Side-chain replacements in a minibinder against the copper chaperone PCu(A)C

The starting design is a 63-residue minibinder made of two helices joined by a loop. It lies across loops and short stretches of strand on its target, the copper chaperone PCu(A)C from Erythrobacteraceae.

Target sequence: MNFARFAGLALLAAALPLAGCTGGNAPSETSADKSETGLEVTDARLVLPAVSGNPGAVYFNVENKGDRNVAIRSASVKGASSAMMHEMAEWDGEMVMGEMGPPMLQPGDKVSFEPGGKHVMAFDLDSSLVAGGKTELTLTIAGGKSVTAEADIKGPGDER

Starting design: DDDDDDEEIKEFLKLFFKRLRFEIKKLIRALKDPKGSIKQIFKYIRNIIKANKFLISFLKQLQ

Structure prediction before any mutation:
Amino acid sequence: MNFARFAGLALLAAALPLAGCTGGNAPSETSADKSETGLEVTDARLVLPAVSGNPGAVYFNVENKGDRNVAIRSASVKGASSAMMHEMAEWDGEMVMGEMGPPMLQPGDKVSFEPGGKHVMAFDLDSSLVAGGKTELTLTIAGGKSVTAEADIKGPGDER
Amino acid sequence: DDDDDDEEIKEFLKLFFKRLRFEIKKLIRALKDPKGSIKQIFKYIRNIIKANKFLISFLKQLQ
Repeated sequence: MNFARFAGLALLAAALPLAGCTGGNAPSETSADKSETGLEVTDARLVLPAVSGNPGAVYFNVENKGDRNVAIRSASVKGASSAMMHEMAEWDGEMVMGEMGPPMLQPGDKVSFEPGGKHVMAFDLDSSLVAGGKTELTLTIAGGKSVTAEADIKGPGDER
Repeated sequence: DDDDDDEEIKEFLKLFFKRLRFEIKKLIRALKDPKGSIKQIFKYIRNIIKANKFLISFLKQLQ
């Protein structure tokens, strides 16, 4: 049975109609109280490295609850000198970490930064960042606006 | 104002082309990979198409 090939084509066709539709006028309630970016960040946490001096890893979920397309320019972590968005990509049959292009979210889109997928590497962590504490993740979008979320600090080996 | 909108549009386009370059680089690498699969090639072609649809949606929102 070759239903797997037809299912693959159906998935492609379903994606095309959704992406190709004239949905640019989808109604979204934007009357009173919304964030400047439209982004909502949840479940943010910083996992400290097992070896002091190594970078930490930040995981979170982000959803575009606004009515505009958003492109994430950068991420930063309070108490880190710099941060970069990375993702795992498959090369030669193996998963390899590498730079990722800017995440792009249409209204209603969700992007997850989870172990084994996408993450933010946080470099040169300040010694004040200790397990059980809190820090802040900031995402900056095209245009310079940003959203800040509280991130729980986790020890190495507690990476959820 | 027009200056804020122009700057936001320019930055969005800059990030869009950065995303597009990353996806094209991945496609080229997948085409050169002797153990590369057709699934990988189609994945990056699909990602490129998705990025272009995202740009079109963004441009519609500017109207």

The binder's first helix runs from target A142 and R73, past P102, to E87 and W91. Its loop sits beside target D92, and its second helix returns toward target M104, Q106 and N69. Throughout, residues numbered up to 63 are the binder's, and higher numbers are the target's.

All structures are computed, and each effect on binding is a call made from the modelled interface rather than a measurement. Each candidate is built from the running best and compared with it.

(1) For the D5→Q and F22→I candidate, we would expect stronger binding than for the starting design. In the first helix, I22 keeps the phenylalanine's contacts with target E99 and G101 but not M100, while position 5 stays off the interface. Binder K26 gains a hydrogen bond to the target E99 backbone, and Q40 reaches target W91. The smaller side chain may let its neighbours settle closer, though neither replacement is tested alone. Both are carried forward.

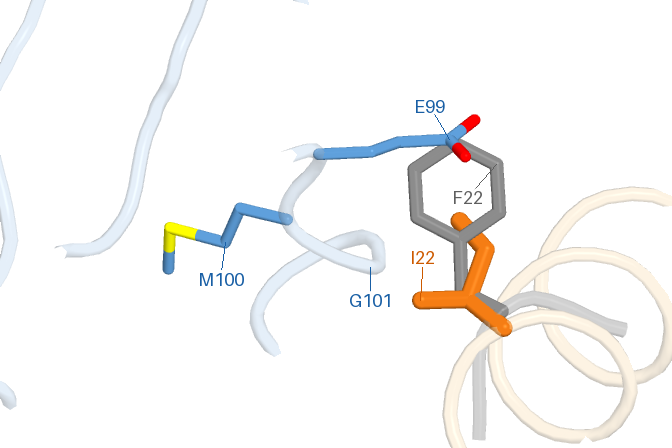
F22→I beside target E99, M100 and G101, with the old side chain in gray, the new one in orange and target residues in blue. These views use one predicted model apiece and draw its polar contacts as dashes; the text follows the consensus of the predictions, so the two can differ.

(2) With R29→N and K35→R, the predicted interaction is undermined. N29 still rests against target W91, and in the loop R35 turns a simple contact with target D92 into a salt bridge. Elsewhere, binder R19 and K26 lose their packing against target P102 and W91, respectively, and D33 loses its hydrogen bond to the target D92 backbone. These losses may outweigh the new charge pair, and neither replacement is kept.

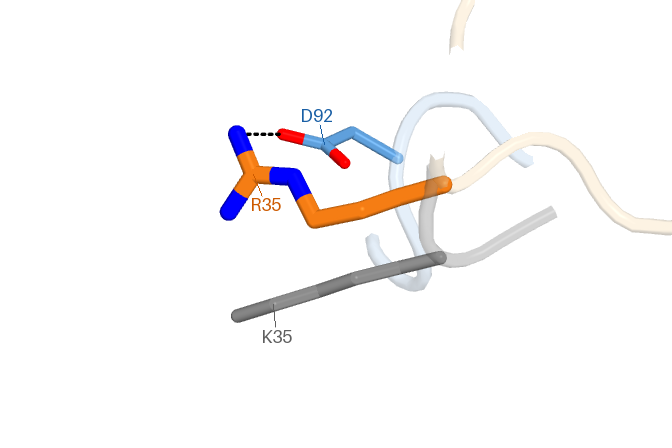
K35→R beside target D92.

(3) On this prediction, K26→E would make binding weaker. The lysine, late in the first helix, forms a salt bridge with target E87, lies against W91 and hydrogen-bonds to the E99 backbone. Glutamate only grazes W91, and binder R19 and D33 also lose hydrogen bonds to the target backbone. Placing a negative charge near target E87, where a positive one was paired, is the likely cost. K26 stays.

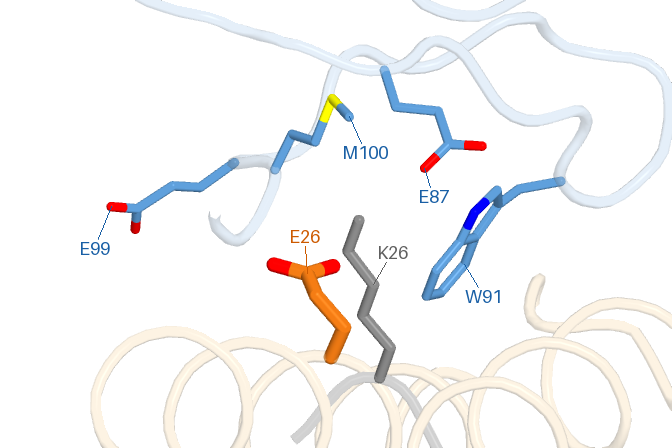
K26→E among target E87, W91, E99 and M100.

(4) E11→L is predicted to give a looser binder than the running best. Early in the first helix, the glutamate forms a salt bridge with target R73, hydrogen-bonds to the G143 backbone and touches A142. Leucine retains only the A142 contact. The site appears to need the carboxylate, whose polar interactions a hydrocarbon side chain cannot supply, and E11 is retained.

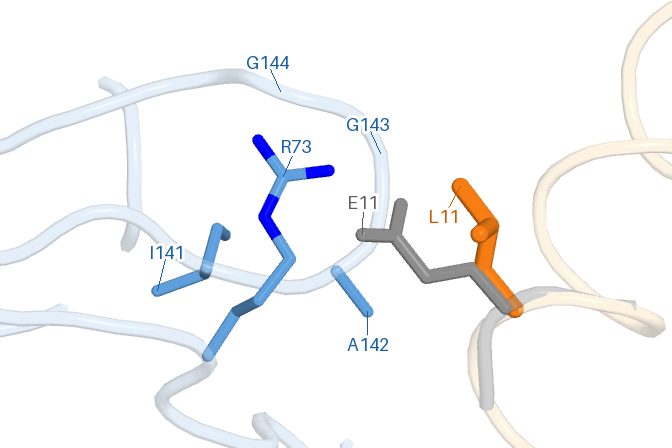
E11→L with target R73, A142 and G143.

(5) For the R19→P candidate, we would expect binding to be far weaker than the running best's. The arginine lies against target P102 and M104 and donates a hydrogen bond to the P102 backbone. With proline, the binder cannot be placed reliably, so its contacts are unknown. Proline cannot donate that bond and probably also distorts the first helix. The replacement is discarded.

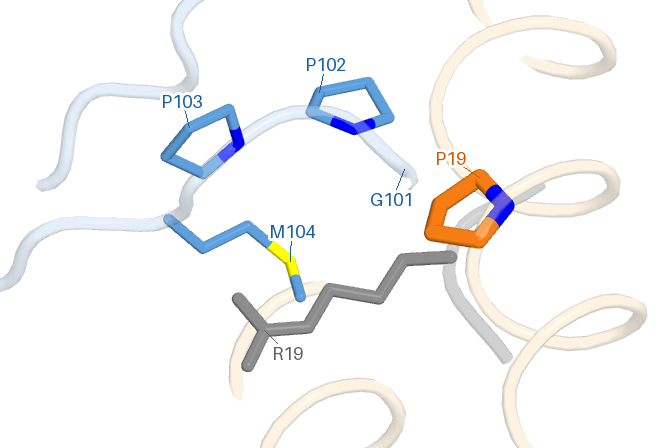
R19→P by the target loop from G101 to M104.

(6) Replacing L15→F and Q40→Y together undermines the modelled interaction. In the first helix, L15 fits among target A71, R73, P102 and A142, whereas phenylalanine meets only R73 and P102. In the second, Y40 touches target E90 but lacks the glutamine's hydrogen bond to that backbone and its W91 contact. Binder F12 also leaves target A71. Either ring could be a poor fit, and neither is kept.

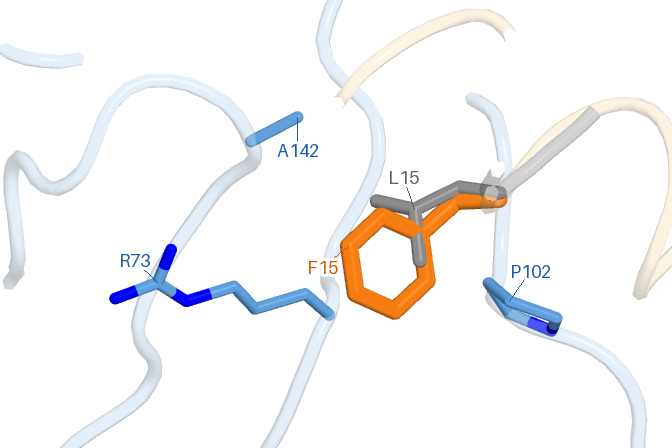
L15→F near target R73, P102 and A142, with the old binder overlaid on the new pose.

(7) L15→S would, on this prediction, weaken binding. Serine reaches only target P102, giving up A71, R73 and A142, and binder E11 stops packing against R73. A new salt bridge between binder E8 and target R68 does not appear to compensate. A small polar side chain probably leaves this largely nonpolar patch underfilled, and L15 stays.

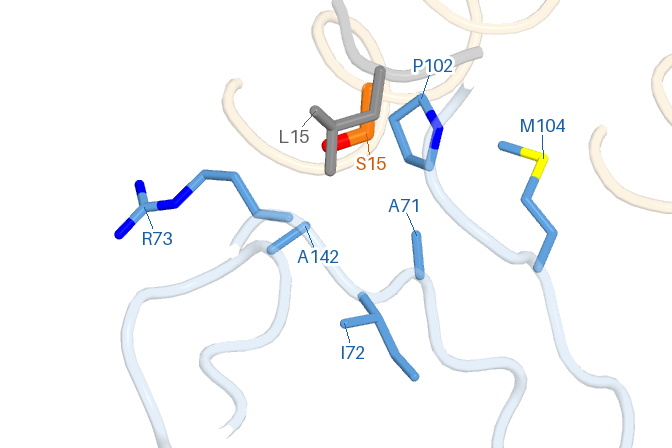
L15→S among target A71, R73, P102 and A142.

(8) R19→V likely makes the binder looser than the running best, as modelled. Valine contacts target G101, P102 and M104 but cannot make the arginine's hydrogen bond to the P102 backbone. Binder I22, Q40 and Q61 also lose contact with target G101, W91 and R68, respectively. Nonpolar contact alone seems insufficient here, and valine is less suited to a helix. R19 is retained.

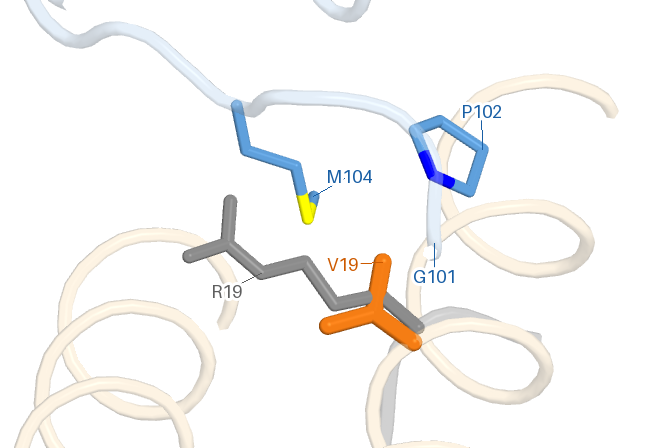
R19→V near target G101, P102 and M104, with the old binder overlaid on the new pose.

(9) For the F16→I and Y44→R candidate, expected binding is weaker. I16 preserves the first helix's contact with target M104, but in the second helix R44 finds no lasting partner where tyrosine lay against target W91. Binder I22 and K35 lose contacts too, as does the hydrogen bond from F54 to target N69. Lost aromatic packing is a plausible cause, though the replacements are not separated. Both are dropped.

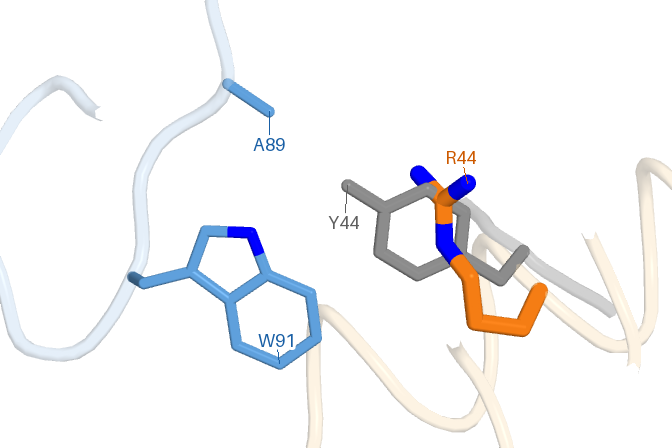
Y44→R near target A89 and W91.

(10) Due to F54→L and S57→Q, both in the second helix, the computed interaction is undermined. F54 spans target N69, V70, M104, L105 and Q106 and has a backbone hydrogen bond with N69, while leucine reaches only M104 and Q106. The longer Q57 merely brushes target N69 and Q106, to which serine hydrogen-bonds. Binder Q61 also loses its bond to the N69 backbone. Either replacement may be responsible, and neither is kept.

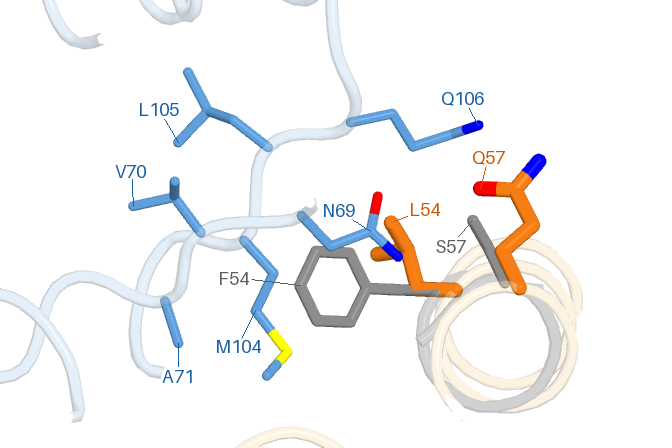
F54→L and S57→Q with target N69, V70, M104, L105 and Q106.

(11) On this prediction, F54→M would leave binding about the same. Methionine keeps target M104, L105 and Q106 but gives up N69 and V70, including the backbone hydrogen bond, while binder F12 gains contact with M104. A long hydrophobic side chain apparently can stand in for the ring. With no clear gain, F54 stays.

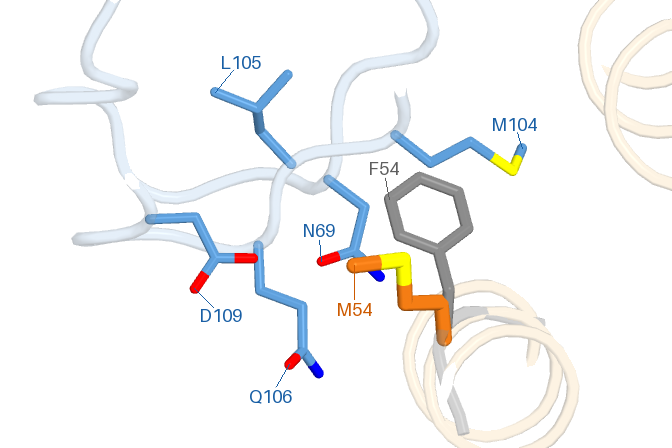
F54→M near target N69, M104, L105 and Q106, with the old binder overlaid on the new pose.

(12) S57→K is expected to make a looser binder than the running best. Lysine lies along target Q106 without the serine's hydrogen bonds to N69 and Q106. Nearby, binder F54 loses its hydrogen bond with N69, and Q61 loses contact with target R68. Together with the earlier glutamine, this suggests that a short hydroxyl suits the spacing better than a long polar side chain. S57 is retained.

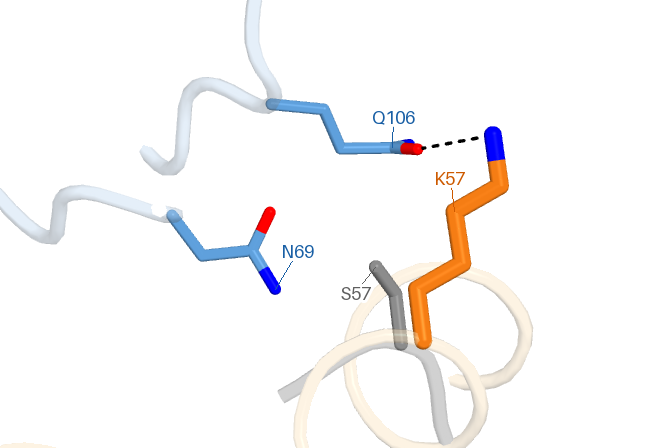
S57→K beside target N69 and Q106.

(13) For the F58→Y candidate, we would expect binding to be stronger than the running best's. Late in the second helix, both rings make only glancing contact with target N69. A hydroxyl may suit these polar surroundings, but the contacts do not explain the gain. Y58 is carried forward.

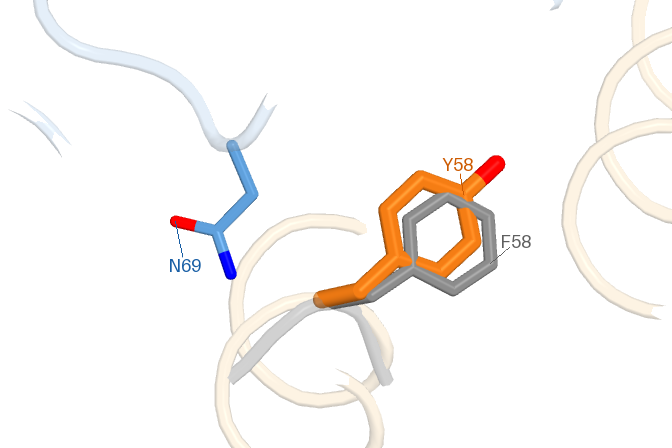
F58→Y near target N69, with the old binder overlaid on the new pose.

(14) With D33→N, the predicted interaction is essentially undisturbed. The loop aspartate hydrogen-bonds to the backbone of target D92 while sitting close to its negative charge. Asparagine removes that like-charge pairing and still hydrogen-bonds to D92. The repulsion therefore seems to cost little, and the running best keeps D33.

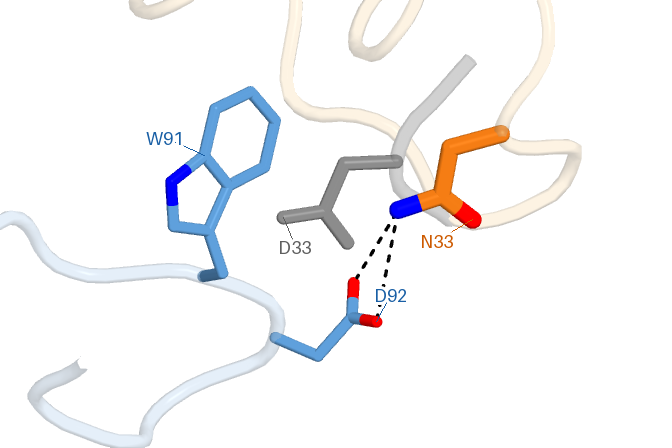
D33→N beside target W91 and D92.

(15) On this prediction, L15→F with Q40→K would make binding far weaker. Phenylalanine again keeps target R73 and P102 while missing A71 and A142. K40 preserves the glutamine's contacts with target E90 and W91, but binder K26 leaves W91 and D33 loses its bond to the target D92 backbone. Suspicion falls on F15, shared with candidate 6, although position 40 changes in both cases. The pair is discarded.

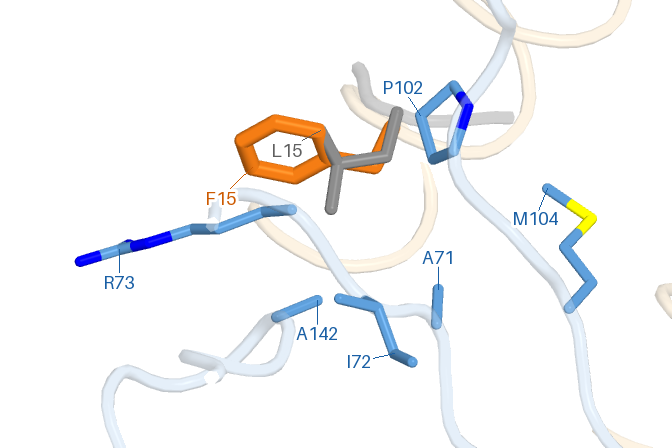
L15→F among target A71, R73, P102 and A142.

(16) D1→H with E11→V is predicted to yield a looser binder. Position 1, at the binder's tip, has no lasting contact with the target in either form. V11 touches target A142 but loses the R73 salt bridge and the hydrogen bond to the G143 backbone. Leucine alone produces the same losses, which points to position 11 as the probable cause. Neither replacement is kept.

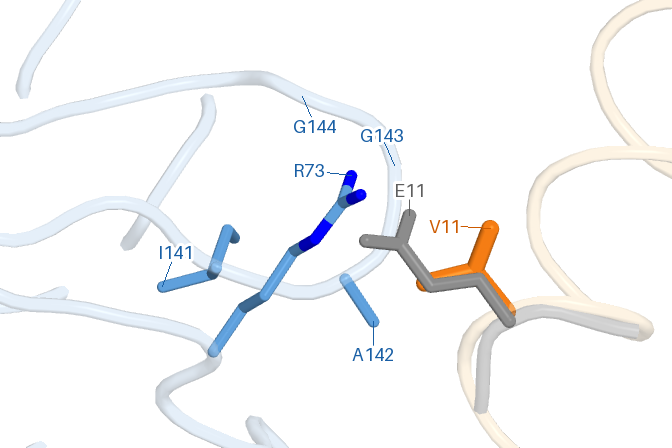
E11→V with target R73, A142 and G143.

(17) For the K18→M and R19→I candidate, we would expect far weaker binding. M18 touches target P102 as lysine does. I19 keeps target P102 and M104 but loses G101 and the backbone hydrogen bond. Earlier in the same helix, E8, F12 and L15 lose target G143, A71 and P102, respectively. The result fits the other replacements of R19, though M18 may add to its size. Both are dropped.

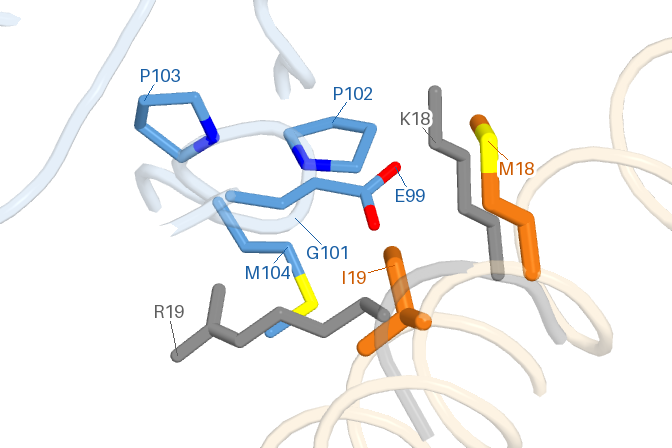
K18→M and R19→I by target G101, P102 and M104.

(18) Due to K53→I, the modelled interaction is reinforced. This second-helix position only skims target Q106, whether it holds lysine or isoleucine. The replacement removes a flexible, charged side chain from the rim of the interface, but no change in contacts accounts for the improvement. I53 is carried forward.

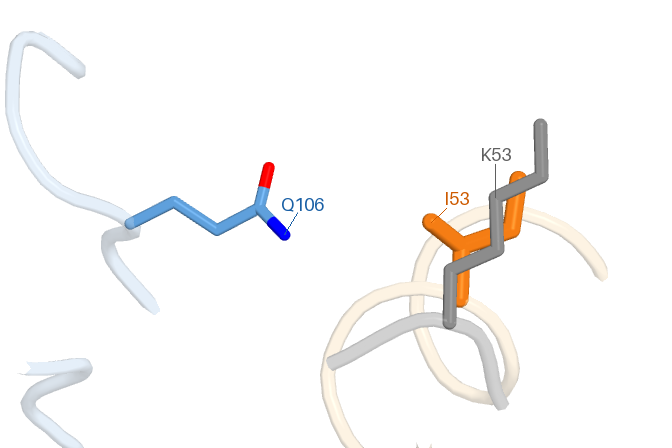
K53→I near target Q106.

(19) On this prediction, F12→V with L13→I would make binding stronger. In the first helix, F12 rests on target A71 and A142, whereas valine only grazes M104 and A142, and position 13 remains off the interface. Binder R21 gains a salt bridge with target E99, and F54 reaches target A71, while E11, L15 and F16 each lose some packing. Removing the ring may let the helices reseat, but neither replacement is isolated. Both are carried forward.

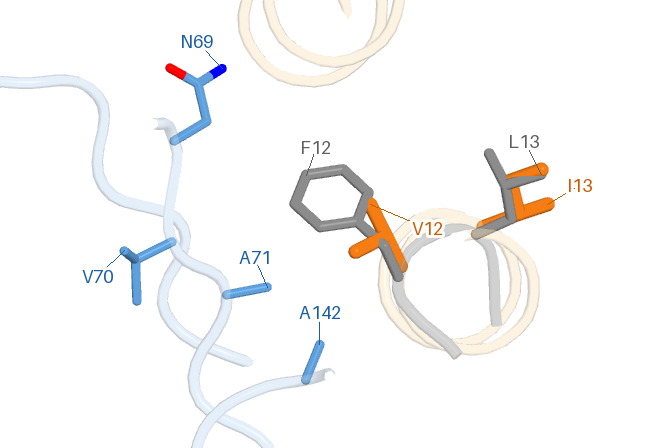
F12→V and L13→I with target N69, V70, A71 and A142.

The best design overall is candidate 19, which carries D5→Q, F12→V, L13→I, F22→I, K53→I and F58→Y. It is predicted to bind far better than the starting design, and its interface is modelled with confidence.

Final design: DDDDQDEEIKEVIKLFFKRLRIEIKKLIRALKDPKGSIKQIFKYIRNIIKANIFLISYLKQLQ

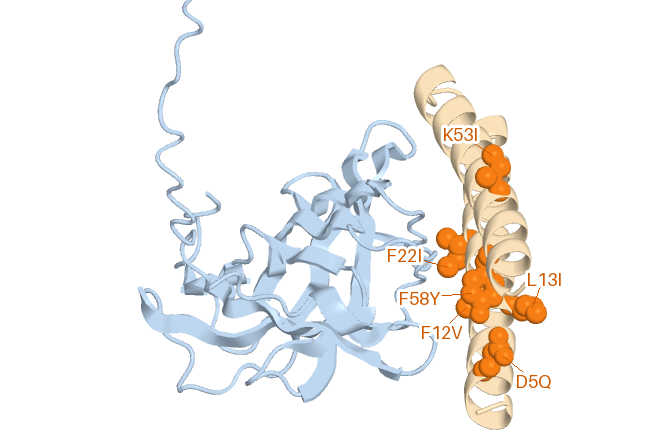
The final complex, with the target in pale blue, the binder in pale orange and the side chains that differ from the start as orange spheres.

Against this target, the predictions favor a first helix with well-matched anchors. These are a carboxylate at binder position 11 for target R73 and the G143 backbone, a medium aliphatic side chain at 15 against target R73 and P102, arginine at 19 for the target P102 backbone, and lysine at 26 for target E87, W91 and the E99 backbone. On the second helix, they favor a large hydrophobic residue at 54, phenylalanine or methionine, over target M104 and L105, and serine at 57 between target N69 and Q106. Keeping binder Q40 and Y44 near target E90 and W91 is supported only by paired replacements.

The predicted gains come from around these anchors: isoleucine at binder position 53, tyrosine at 58, and pairs that include smaller aliphatic residues in place of phenylalanine at 12 and 22. The predictions disfavor nonpolar substitutes for E11 or R19, above all proline at 19, along with a negative charge at 26, a long side chain at 57, and serine or probably phenylalanine at 15.